The target is an HTH luxR-type domain-containing protein from Bacteroidota, or possibly one domain of it.

Target sequence: MNREKDVVPSIMGIDTQDIKMIELIAEGRTYSEISEELKVKPSKVETLRKLLISKTRTRNTASLVSFAYRYGLLKV

Starting antibody Fv, with its heavy (HC) and light (LC) chains each numbered sequentially: VH: QVQLKESGPGILQPSQTLSLTCSFSGFSLSTSGNIISWIRQPSGKGLEWLAHIWGEDYKLYNPSLKSRLKISKDTSNNQVFLKITSVDTADTATYYCVQAGPDYWGQGTSVTVSS VL: DIVLTQSPGSLAVSLGQRATISCRASESVSYGDTNYLHWYQQKPGQPPKLLIYRASNRASGIPDRFSGSGSRTDFTLTINPVEADDVATYYCQQGFAVPVTFGAGTKLEIK

Folding the sequences together gives this model.
């Protein structure tokens, strides 16, 4: 039984789940809370966070959040 | 079937604001996960990504151009808009709107910034 | 920004022969086993058309004479056999990092 794993549009670097992850991080949610909201395993939360840091070419979680506000992904 | 069509001023002067419209059919931005992107191509040159807008109204701009770009949408009329402020001759290009993944591209609209 | 370097800039290939186009990224465009590297074909006066997504998957309606391979920083588009309809410029594009970037293109001609 094949499940569609991941459809990333060819042009995009960031998808809707990525943005929701950044919102939850910016709200100060714990990994456990993020895991529940996104319906993913806690180990997946860390994987997604590292991937977002790579995609945005930022250094850490704080600079990832700063990036999101500067470039329009999140609104003040 | 998905169709996109760009429209713009054709020619404008340096320092003006370039306003572009993407009119599309065959899908709706109100459907989750739909994204419109703007990409430009100077004549005889490569492609440069400008911005994304999601149906949820998330936006992402090319960092090198972010201070000059504004993207917005009118979901009920199936339109997306891009403004580029303070244009100069480097902004001369064909501008495309694209529904991301699988990619459907408009035919493009030519913009010339003449001194 | 991740720079994509295509080589050659242009090539001329006889009908029925193989064309090979290279794309090298200045940083990895892969995460895990997913390659965020895509190939487009552009004919004069037309918008780009997606050929290959995620390095090796043909887009809908693309004939199997187009194939892609590679990972991390080194990627290849292969056209075999080359047909007259393949005269175009080919671009690689990375969708991994912000900003999204494209290669400078490779022009394919029939000799």
């Amino acid at each position: 039984m094949n499940r569609e794993k991941d459809v990333v549009p060819s042009i995009m670097g960031i998808d809707t789940q990525d943005i929701k992850m950044i919102e939850l991080i910016a709200e100060g949610r714990t990994y456990s809370e993020i895991s529940e909201e996104l319906k993913v395993k806690p180990s997946k939360v860390e994987t997604l966070r590292k991937l977002l840091i790579s995609k945005t070419r930022t250094r850490n979680t704080a600079s990832l959040v700063s990036f999101a506000y500067r470039y329009g992904l999140l609104k003040v | 079937q998905v169709q996109l069509k760009e429209s713009g001023p054709g020619i404008l002067q340096p320092s003006q604001t370039l306003s572009l419209t993407c009119s599309f059919s065959g899908f709706s931005l109100s459907t989750s996960g739909n994204i419109i992107s703007w990409i430009r191509q100077p004549s005889g040159k490569g492609l440069e990504w400008l911005a994304h807008i999601w149906g949820e109204d998330y936006k992402l701009y090319n960092p090198s151009l972010k201070s000059r770009l504004k993207i917005s949408k009118d979901t009920s009329n199936n339109q997306v808009f891009l403004k580029i402020t303070s244009v100069d001759t480097a902004d001369t290009a064909t501008y495309y709107c694209v529904q991301a993944g699988p990619d459907y591209w408009g035919q493009g609209t030519s913009v010339t910034v003449s001194s | 920004d991740i720079v994509l370097t295509q080589s050659p800039g242009s090539l001329a290939v006889s009908l029925g022969q193989r064309a090979t186009i290279s794309c090298r990224a200045s940083e990895s465009v892969s995460y895990g086993d997913t390659n965020y590297l895509h190939w487009y074909q552009q004919k004069p006066g037309q918008p780009p058309k997606l050929l290959i997504y995620r390095a090796s998957n043909r887009a809908s309606g693309i004939p199997d004479r187009f194939s892609g391979s590679g990972s991390r920083t080194d990627f290849t588009l292969t056209i075999n056999p080359v047909e007259a309809d393949d005269v175009a410029t080919y671009y690689c594009q990375q969708g991994f990092a912000v900003p999204v970037t494209f290669g400078a293109g490779t022009k394919l001609e029939i000799k």

All structures and outcomes described here are model predictions, and none has been checked by experiment.

Against the target, the HC D57Q + HC D103H mutant is predicted to perform far worse than the parent sequence, which at this point is the starting design. In the parent, HC Asp57 in CDR-H2 forms a salt bridge with target Lys75, and HC Asp103 in CDR-H3 hydrogen-bonds to target Ser10. The mutant cannot be placed on the target reliably, so its contacts are unknown. Glutamine lacks the charge for a salt bridge and histidine is bulkier than aspartate, so either swap could be responsible.

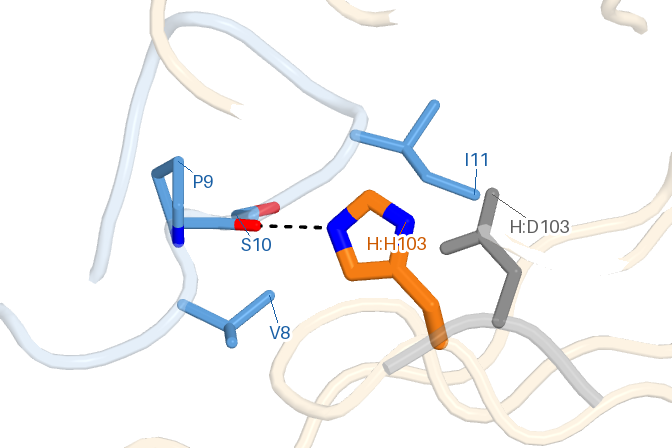
HC D103H beside target Val8, Pro9, Ser10 and Ile11, with the old side chain in gray, the new one in orange and the target's residues in blue. The close-ups each come from a single predicted structure, whose polar contacts are dashed; the text goes by what most predictions agree on, which may be fewer bonds.

Regarding the target, the HC Y61N + LC G95T mutant is expected to be a far worse binder than the parent sequence. HC Tyr61 in CDR-H2 only grazes target Tyr71, while LC Gly95 in CDR-L3 lies lightly against the target loop from Ser10 to Gly13. Again, no trustworthy complex emerges. A branched threonine may crowd a spot where glycine lets the two backbones approach, although the loss of the tyrosine ring cannot be ruled out as the cause.

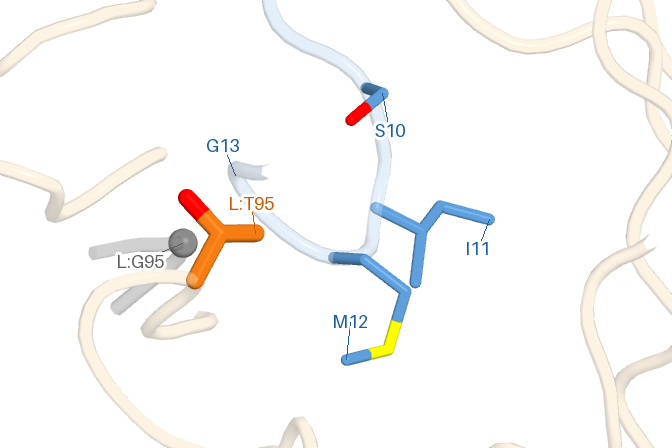
LC G95T with target Ser10, Ile11, Met12 and Gly13.

Introduce HC H52F + HC D103G and what you get is a steep decline in predicted binding. HC His52 in CDR-H2 rests against target Ile11 and Met12. Phenylalanine might seem to suit those nonpolar neighbours, but it is larger and cannot hydrogen-bond, and glycine at HC 103 gives up the side-chain bond to target Ser10. The binding mode is too uncertain to show which change matters.

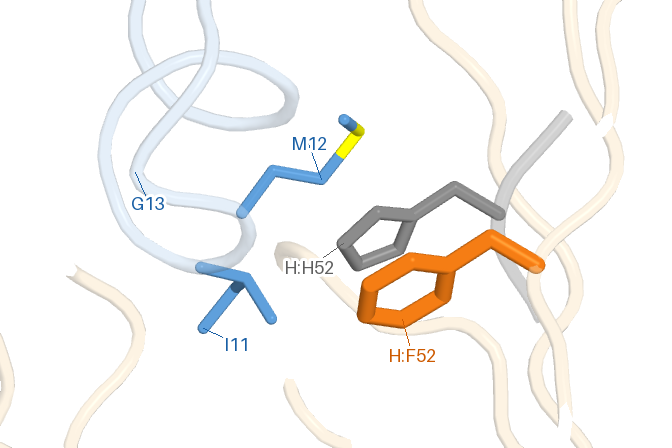
HC H52F with target Ile11, Met12 and Gly13.

The HC G101D mutant roughly keeps its predicted affinity. HC Gly101 in CDR-H3 just brushes target Pro9, and the aspartate leans on that ring more fully. There is evidently room for a side chain, but the carboxylate finds no polar partner, and the added contact brings no clear benefit. The swap is not carried forward.

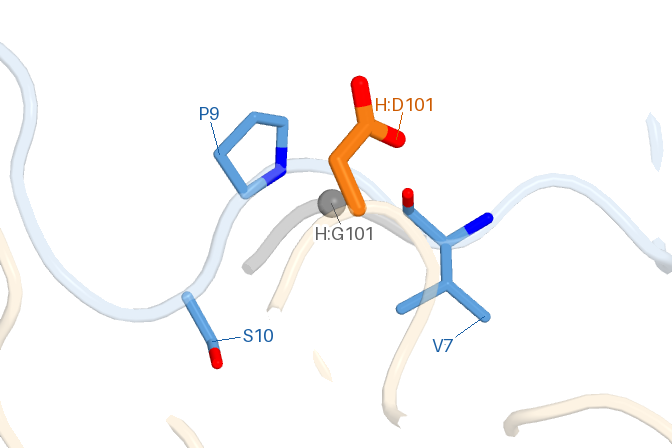
HC G101D with target Val7, Pro9 and Ser10.

Against the target, the HC W54L mutant is predicted to perform worse than the parent sequence. The indole of HC Trp54 in CDR-H2 spans target Met12, Ile19 and Leu73, whereas leucine reaches Thr16 and Ile19. Nearby contacts shift too. HC Gly33 gains a backbone hydrogen bond to target Thr16, and LC Val100 meets target Met12. However, HC His52 leaves target Ile11, and target Ser10 loses its hydrogen bond from HC Asp103 and its packing with LC His38. Leucine is probably too small to cover this broad hydrophobic patch.

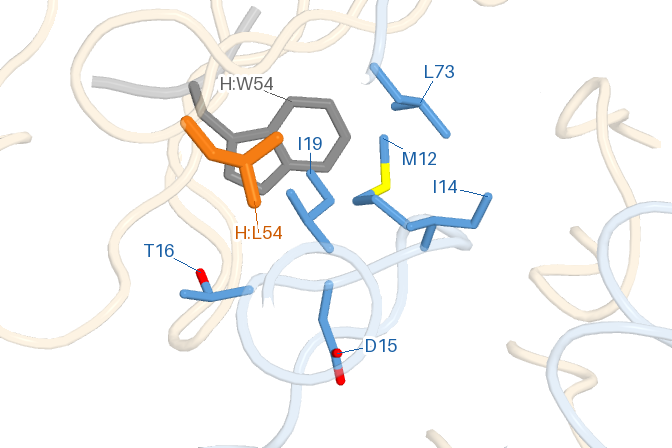
HC W54L with target Met12, Thr16, Ile19 and Leu73.

Regarding the target, the LC Y31D mutant is expected to be a better binder than the parent sequence, and it becomes the new parent. Tyrosine and aspartate at this CDR-L1 position both lie against target Leu51, so the contacts do not explain the gain. A small acidic side chain may suit a helix that also carries target Lys50 and Lys55, but no new salt bridge appears.

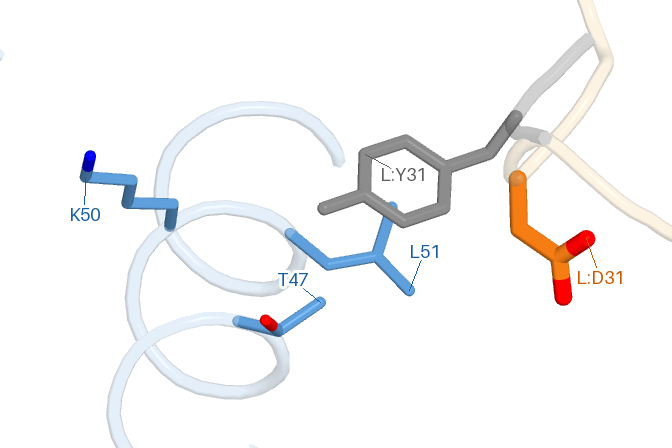
LC Y31D with target Thr47, Lys50 and Leu51.

Introduce HC Y58T + HC G101V and what you get is a decline in predicted binding. HC Tyr58 in CDR-H2 covers target Ile19 and Glu23 and hydrogen-bonds to the glutamate. The shorter threonine touches target Ile19 and Leu73 but no longer reaches Glu23. HC Val101 turns glycine's glancing contacts into closer packing against target Val7 and Pro9. Since HC 101 tolerates aspartate, the lost tyrosine is the likelier cause, though the two swaps are not separated.

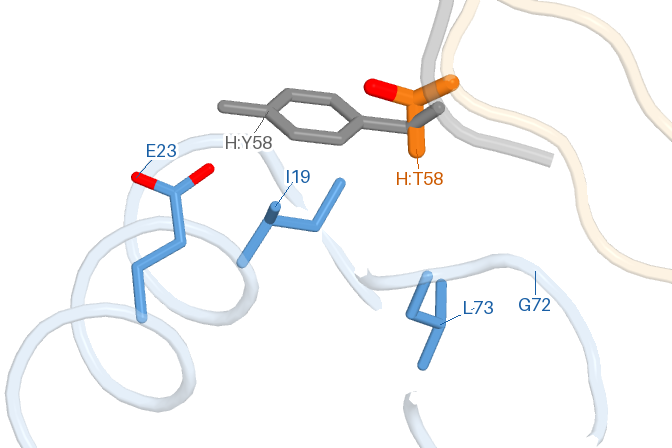
HC Y58T with target Ile19, Glu23, Gly72 and Leu73.

The HC L60V mutant loses affinity in the prediction. HC Leu60 in CDR-H2 nestles against target Phe67 and Leu73. Valine, one carbon shorter, keeps Leu73 but falls short of Phe67. Being hydrophobic is apparently not enough here, as reach also seems to matter.

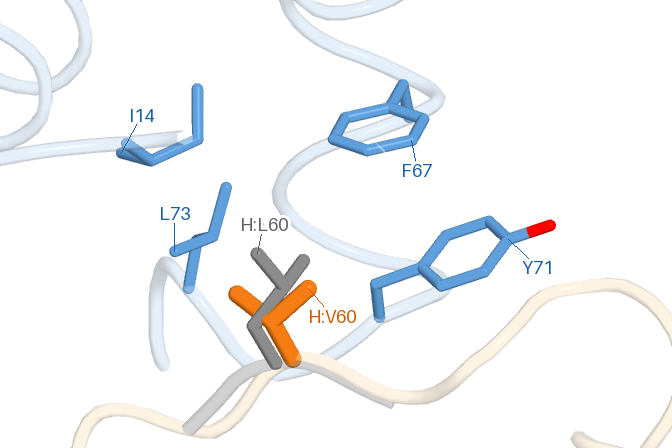
HC L60V with target Ile14, Phe67, Tyr71 and Leu73.

Against the target, the HC L60F mutant is predicted to perform worse than the parent sequence. Phenylalanine retains leucine's partners, target Phe67 and Leu73, and adds Ile14 and Tyr71. Further off, HC Pro102 meets target Val8 and LC Leu50 meets target Pro9, but HC Trp54 loses its hold on target Leu73. The larger ring may push the surrounding interface out of its best fit. Together with the valine result, this suggests a site matched to leucine's size and shape, where extra contacts need not help.

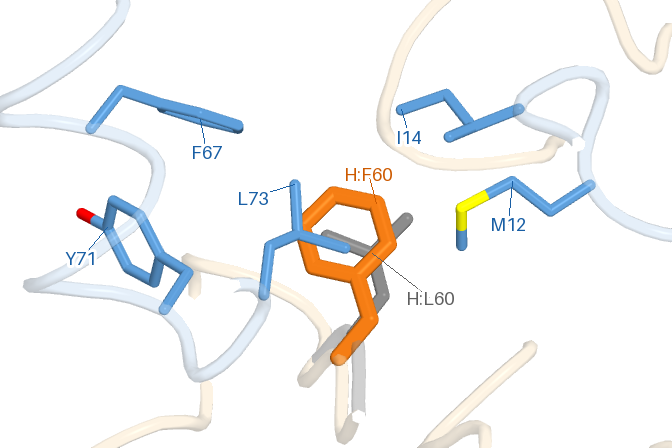
HC L60F with target Met12, Ile14, Phe67, Tyr71 and Leu73.

Regarding the target, the HC W54R + LC G95N mutant is expected to be a far worse binder than the parent sequence. HC Trp54 sits on target Ile19 and Leu73, whereas arginine merely skims target Ile14, Asp15, Thr16 and Ile19, with no salt bridge to the aspartate. LC Asn95 preserves glycine's backbone hydrogen bond with target Gly13, adds a bond to the backbone of Ser10 and presses against Ile11 and Met12. HC Ala100 also gains contact with target Ile11. Losing the indole is a plausible cause, given the leucine result at HC 54. Yet both mutants with a side chain at LC 95 fare very poorly, so crowding there may contribute.

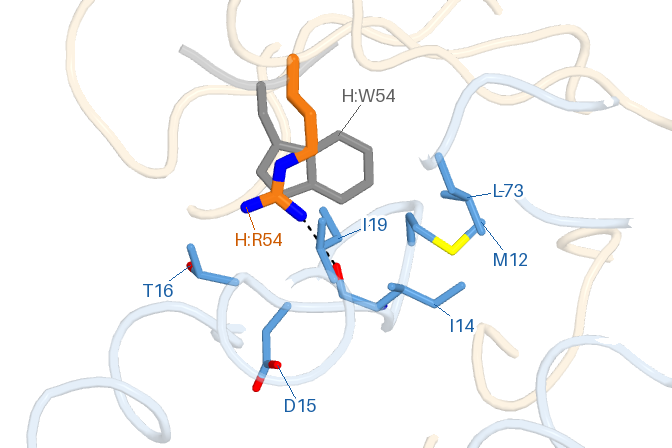
HC W54R with target Ile14, Asp15, Thr16, Ile19 and Leu73.

Introduce HC S37K + HC L60N and what you get is weaker predicted binding. HC Ser37 in CDR-H1 has a faint contact with target Ile11, and lysine makes no lasting contact at all. HC Asn60, like valine before it, keeps target Leu73 and loses Phe67, while also putting a polar amide on a nonpolar surface. HC Val98 loses its packing against target Ile11 as well. The result fits a preference for leucine at HC 60, though the lysine may share the cost.

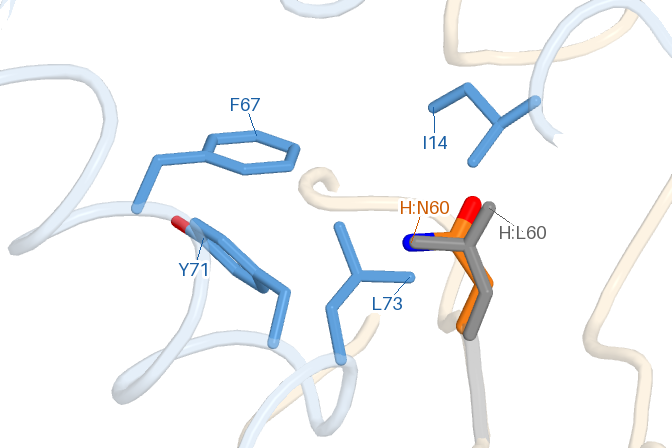
HC L60N with target Ile14, Phe67, Tyr71 and Leu73.

The HC A100G + LC A97S mutant gains predicted affinity, and both swaps join LC Y31D in the parent sequence. In CDR-L3, LC Ala97 only grazes target Lys55 and Arg57, whereas serine forms a hydrogen bond to the backbone of Lys55. In CDR-H3, HC Ala100 lightly touches target Pro9 and Ile11, and glycine touches Val8 and Pro9 just as lightly. The new hydrogen bond is the visible gain, but removing a methyl group may also let CDR-H3 settle against the target loop, so neither swap can be credited alone.

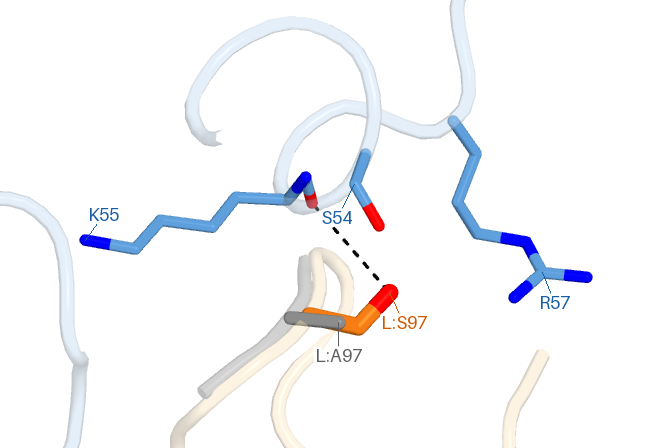
LC A97S with target Ser54, Lys55 and Arg57.

Against the target, the HC T31S mutant is predicted to perform on par with the parent sequence. Neither threonine nor serine at this CDR-H1 position makes a persistent contact with the target. Trimming a methyl group away from the interface would be expected to matter little, and the parent keeps its threonine.

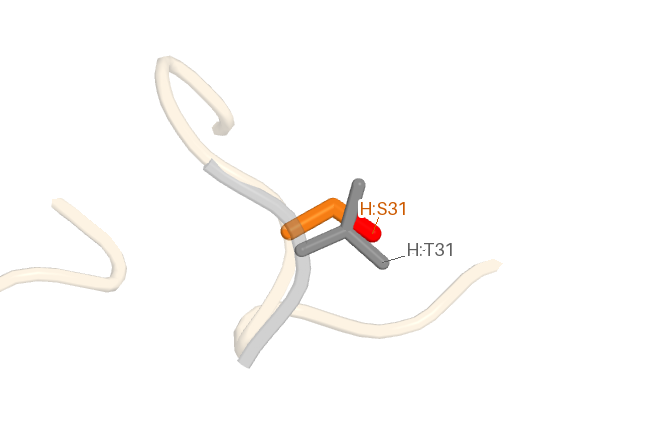
HC T31S, with no target residue near enough to be drawn.

Regarding the target, the HC Y58K + HC P102G mutant is expected to be a far worse binder than the parent sequence. In the current parent, HC Tyr58 packs against target Ile19 alone. Lysine keeps that contact and adds packing against target Leu73, a hydrogen bond to its backbone and a salt bridge with Glu23. In CDR-H3, HC Pro102 rests on target Ile11, which glycine scarcely reaches, and LC Phe96 also loses contact with target Ser54. Replacing rigid proline with glycine may loosen the loop enough to outweigh the new polar bonds. Alternatively, the aromatic ring at HC 58 may matter, since both mutants lacking it do worse.

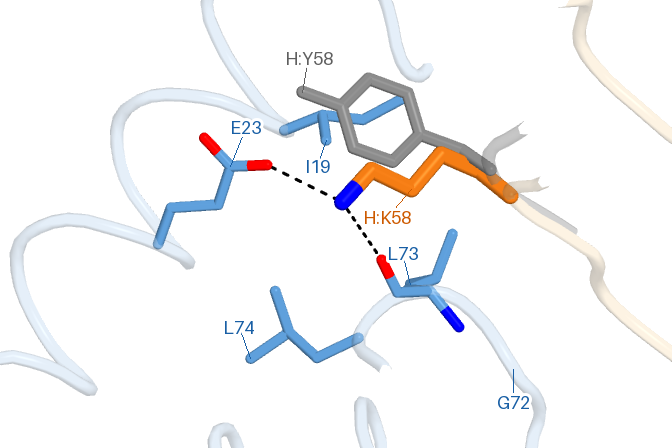
HC Y58K with target Ile19, Glu23, Gly72 and Leu73.

Introduce HC D103L + LC Y53E and what you get is an improvement in predicted binding, so both swaps are kept. In this parent, HC Asp103 no longer has a stable contact with the target, not even its earlier bond to Ser10. Leucine in its place packs against target Pro9 and Ile11, and HC Gly100 gains a backbone-to-backbone hydrogen bond with Ile11. At framework position LC 53, tyrosine and glutamate both touch target Pro9. Exchanging an unpartnered charge for hydrophobic packing is the likelier source of the gain, though the glutamate may contribute. The earlier mutants with histidine or glycine at HC 103 each carry a second swap and have a different parent, so they do not show that aspartate is required.

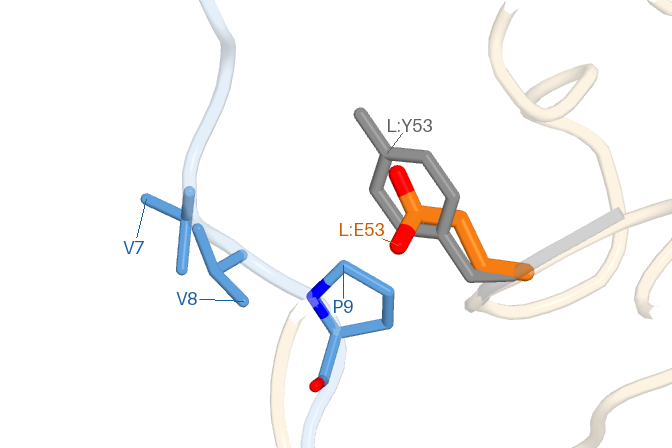
LC Y53E with target Val7, Val8 and Pro9.

The best design overall combines HC A100G + HC D103L + LC Y31D + LC Y53E + LC A97S. It is predicted to bind far better than the starting design, and its interface is modelled with confidence.

Final sequence: VH: QVQLKESGPGILQPSQTLSLTCSFSGFSLSTSGNIISWIRQPSGKGLEWLAHIWGEDYKLYNPSLKSRLKISKDTSNNQVFLKITSVDTADTATYYCVQGGPLYWGQGTSVTVSS VL: DIVLTQSPGSLAVSLGQRATISCRASESVSDGDTNYLHWYQQKPGQPPKLLIERASNRASGIPDRFSGSGSRTDFTLTINPVEADDVATYYCQQGFSVPVTFGAGTKLEIK

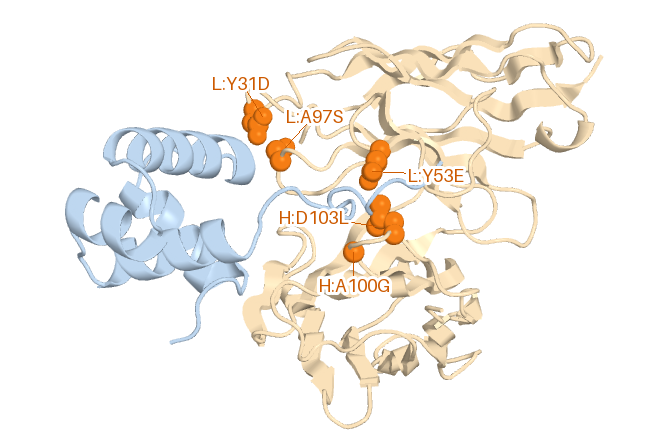
The whole final complex, with the target in pale blue, the binder in pale orange and the side chains that differ from the start as orange spheres.

The predictions favor a binder that holds the target loop from Val8 to Gly13 with both nonpolar packing and backbone hydrogen bonds. In the best design, HC Pro102 and HC Leu103 cover target Val8, Pro9 and Ile11, while HC His52, HC Leu60, LC Val98 and LC Val100 surround target Met12. HC Gly100, LC His38, LC Gln93 and LC Gly95 bond to the loop's backbone. The two glycines seem worth keeping, although neither is tested alone.

On the hydrophobic surface formed by target Ile19, Phe67 and Leu73, the predictions favor tryptophan at HC 54, leucine at HC 60 and, less certainly, tyrosine at HC 58. Along the target stretch from Leu51 to Arg57, they favor aspartate over tyrosine at LC 31 and probably serine at LC 97, beside the packing of LC Phe96. Salt bridges from HC Asp57 to target Lys75 and from LC Glu27 to target Arg57 are present in both the starting and final designs.

The predictions argue against shrinking HC Trp54 and against either shortening or enlarging HC Leu60. With less certainty, they discourage a side chain at LC 95 and the loss of HC His52, HC Asp57 or HC Pro102. Above all, they favor side chains that fit the existing interface, since several mutants that add contacts are still predicted to bind more weakly.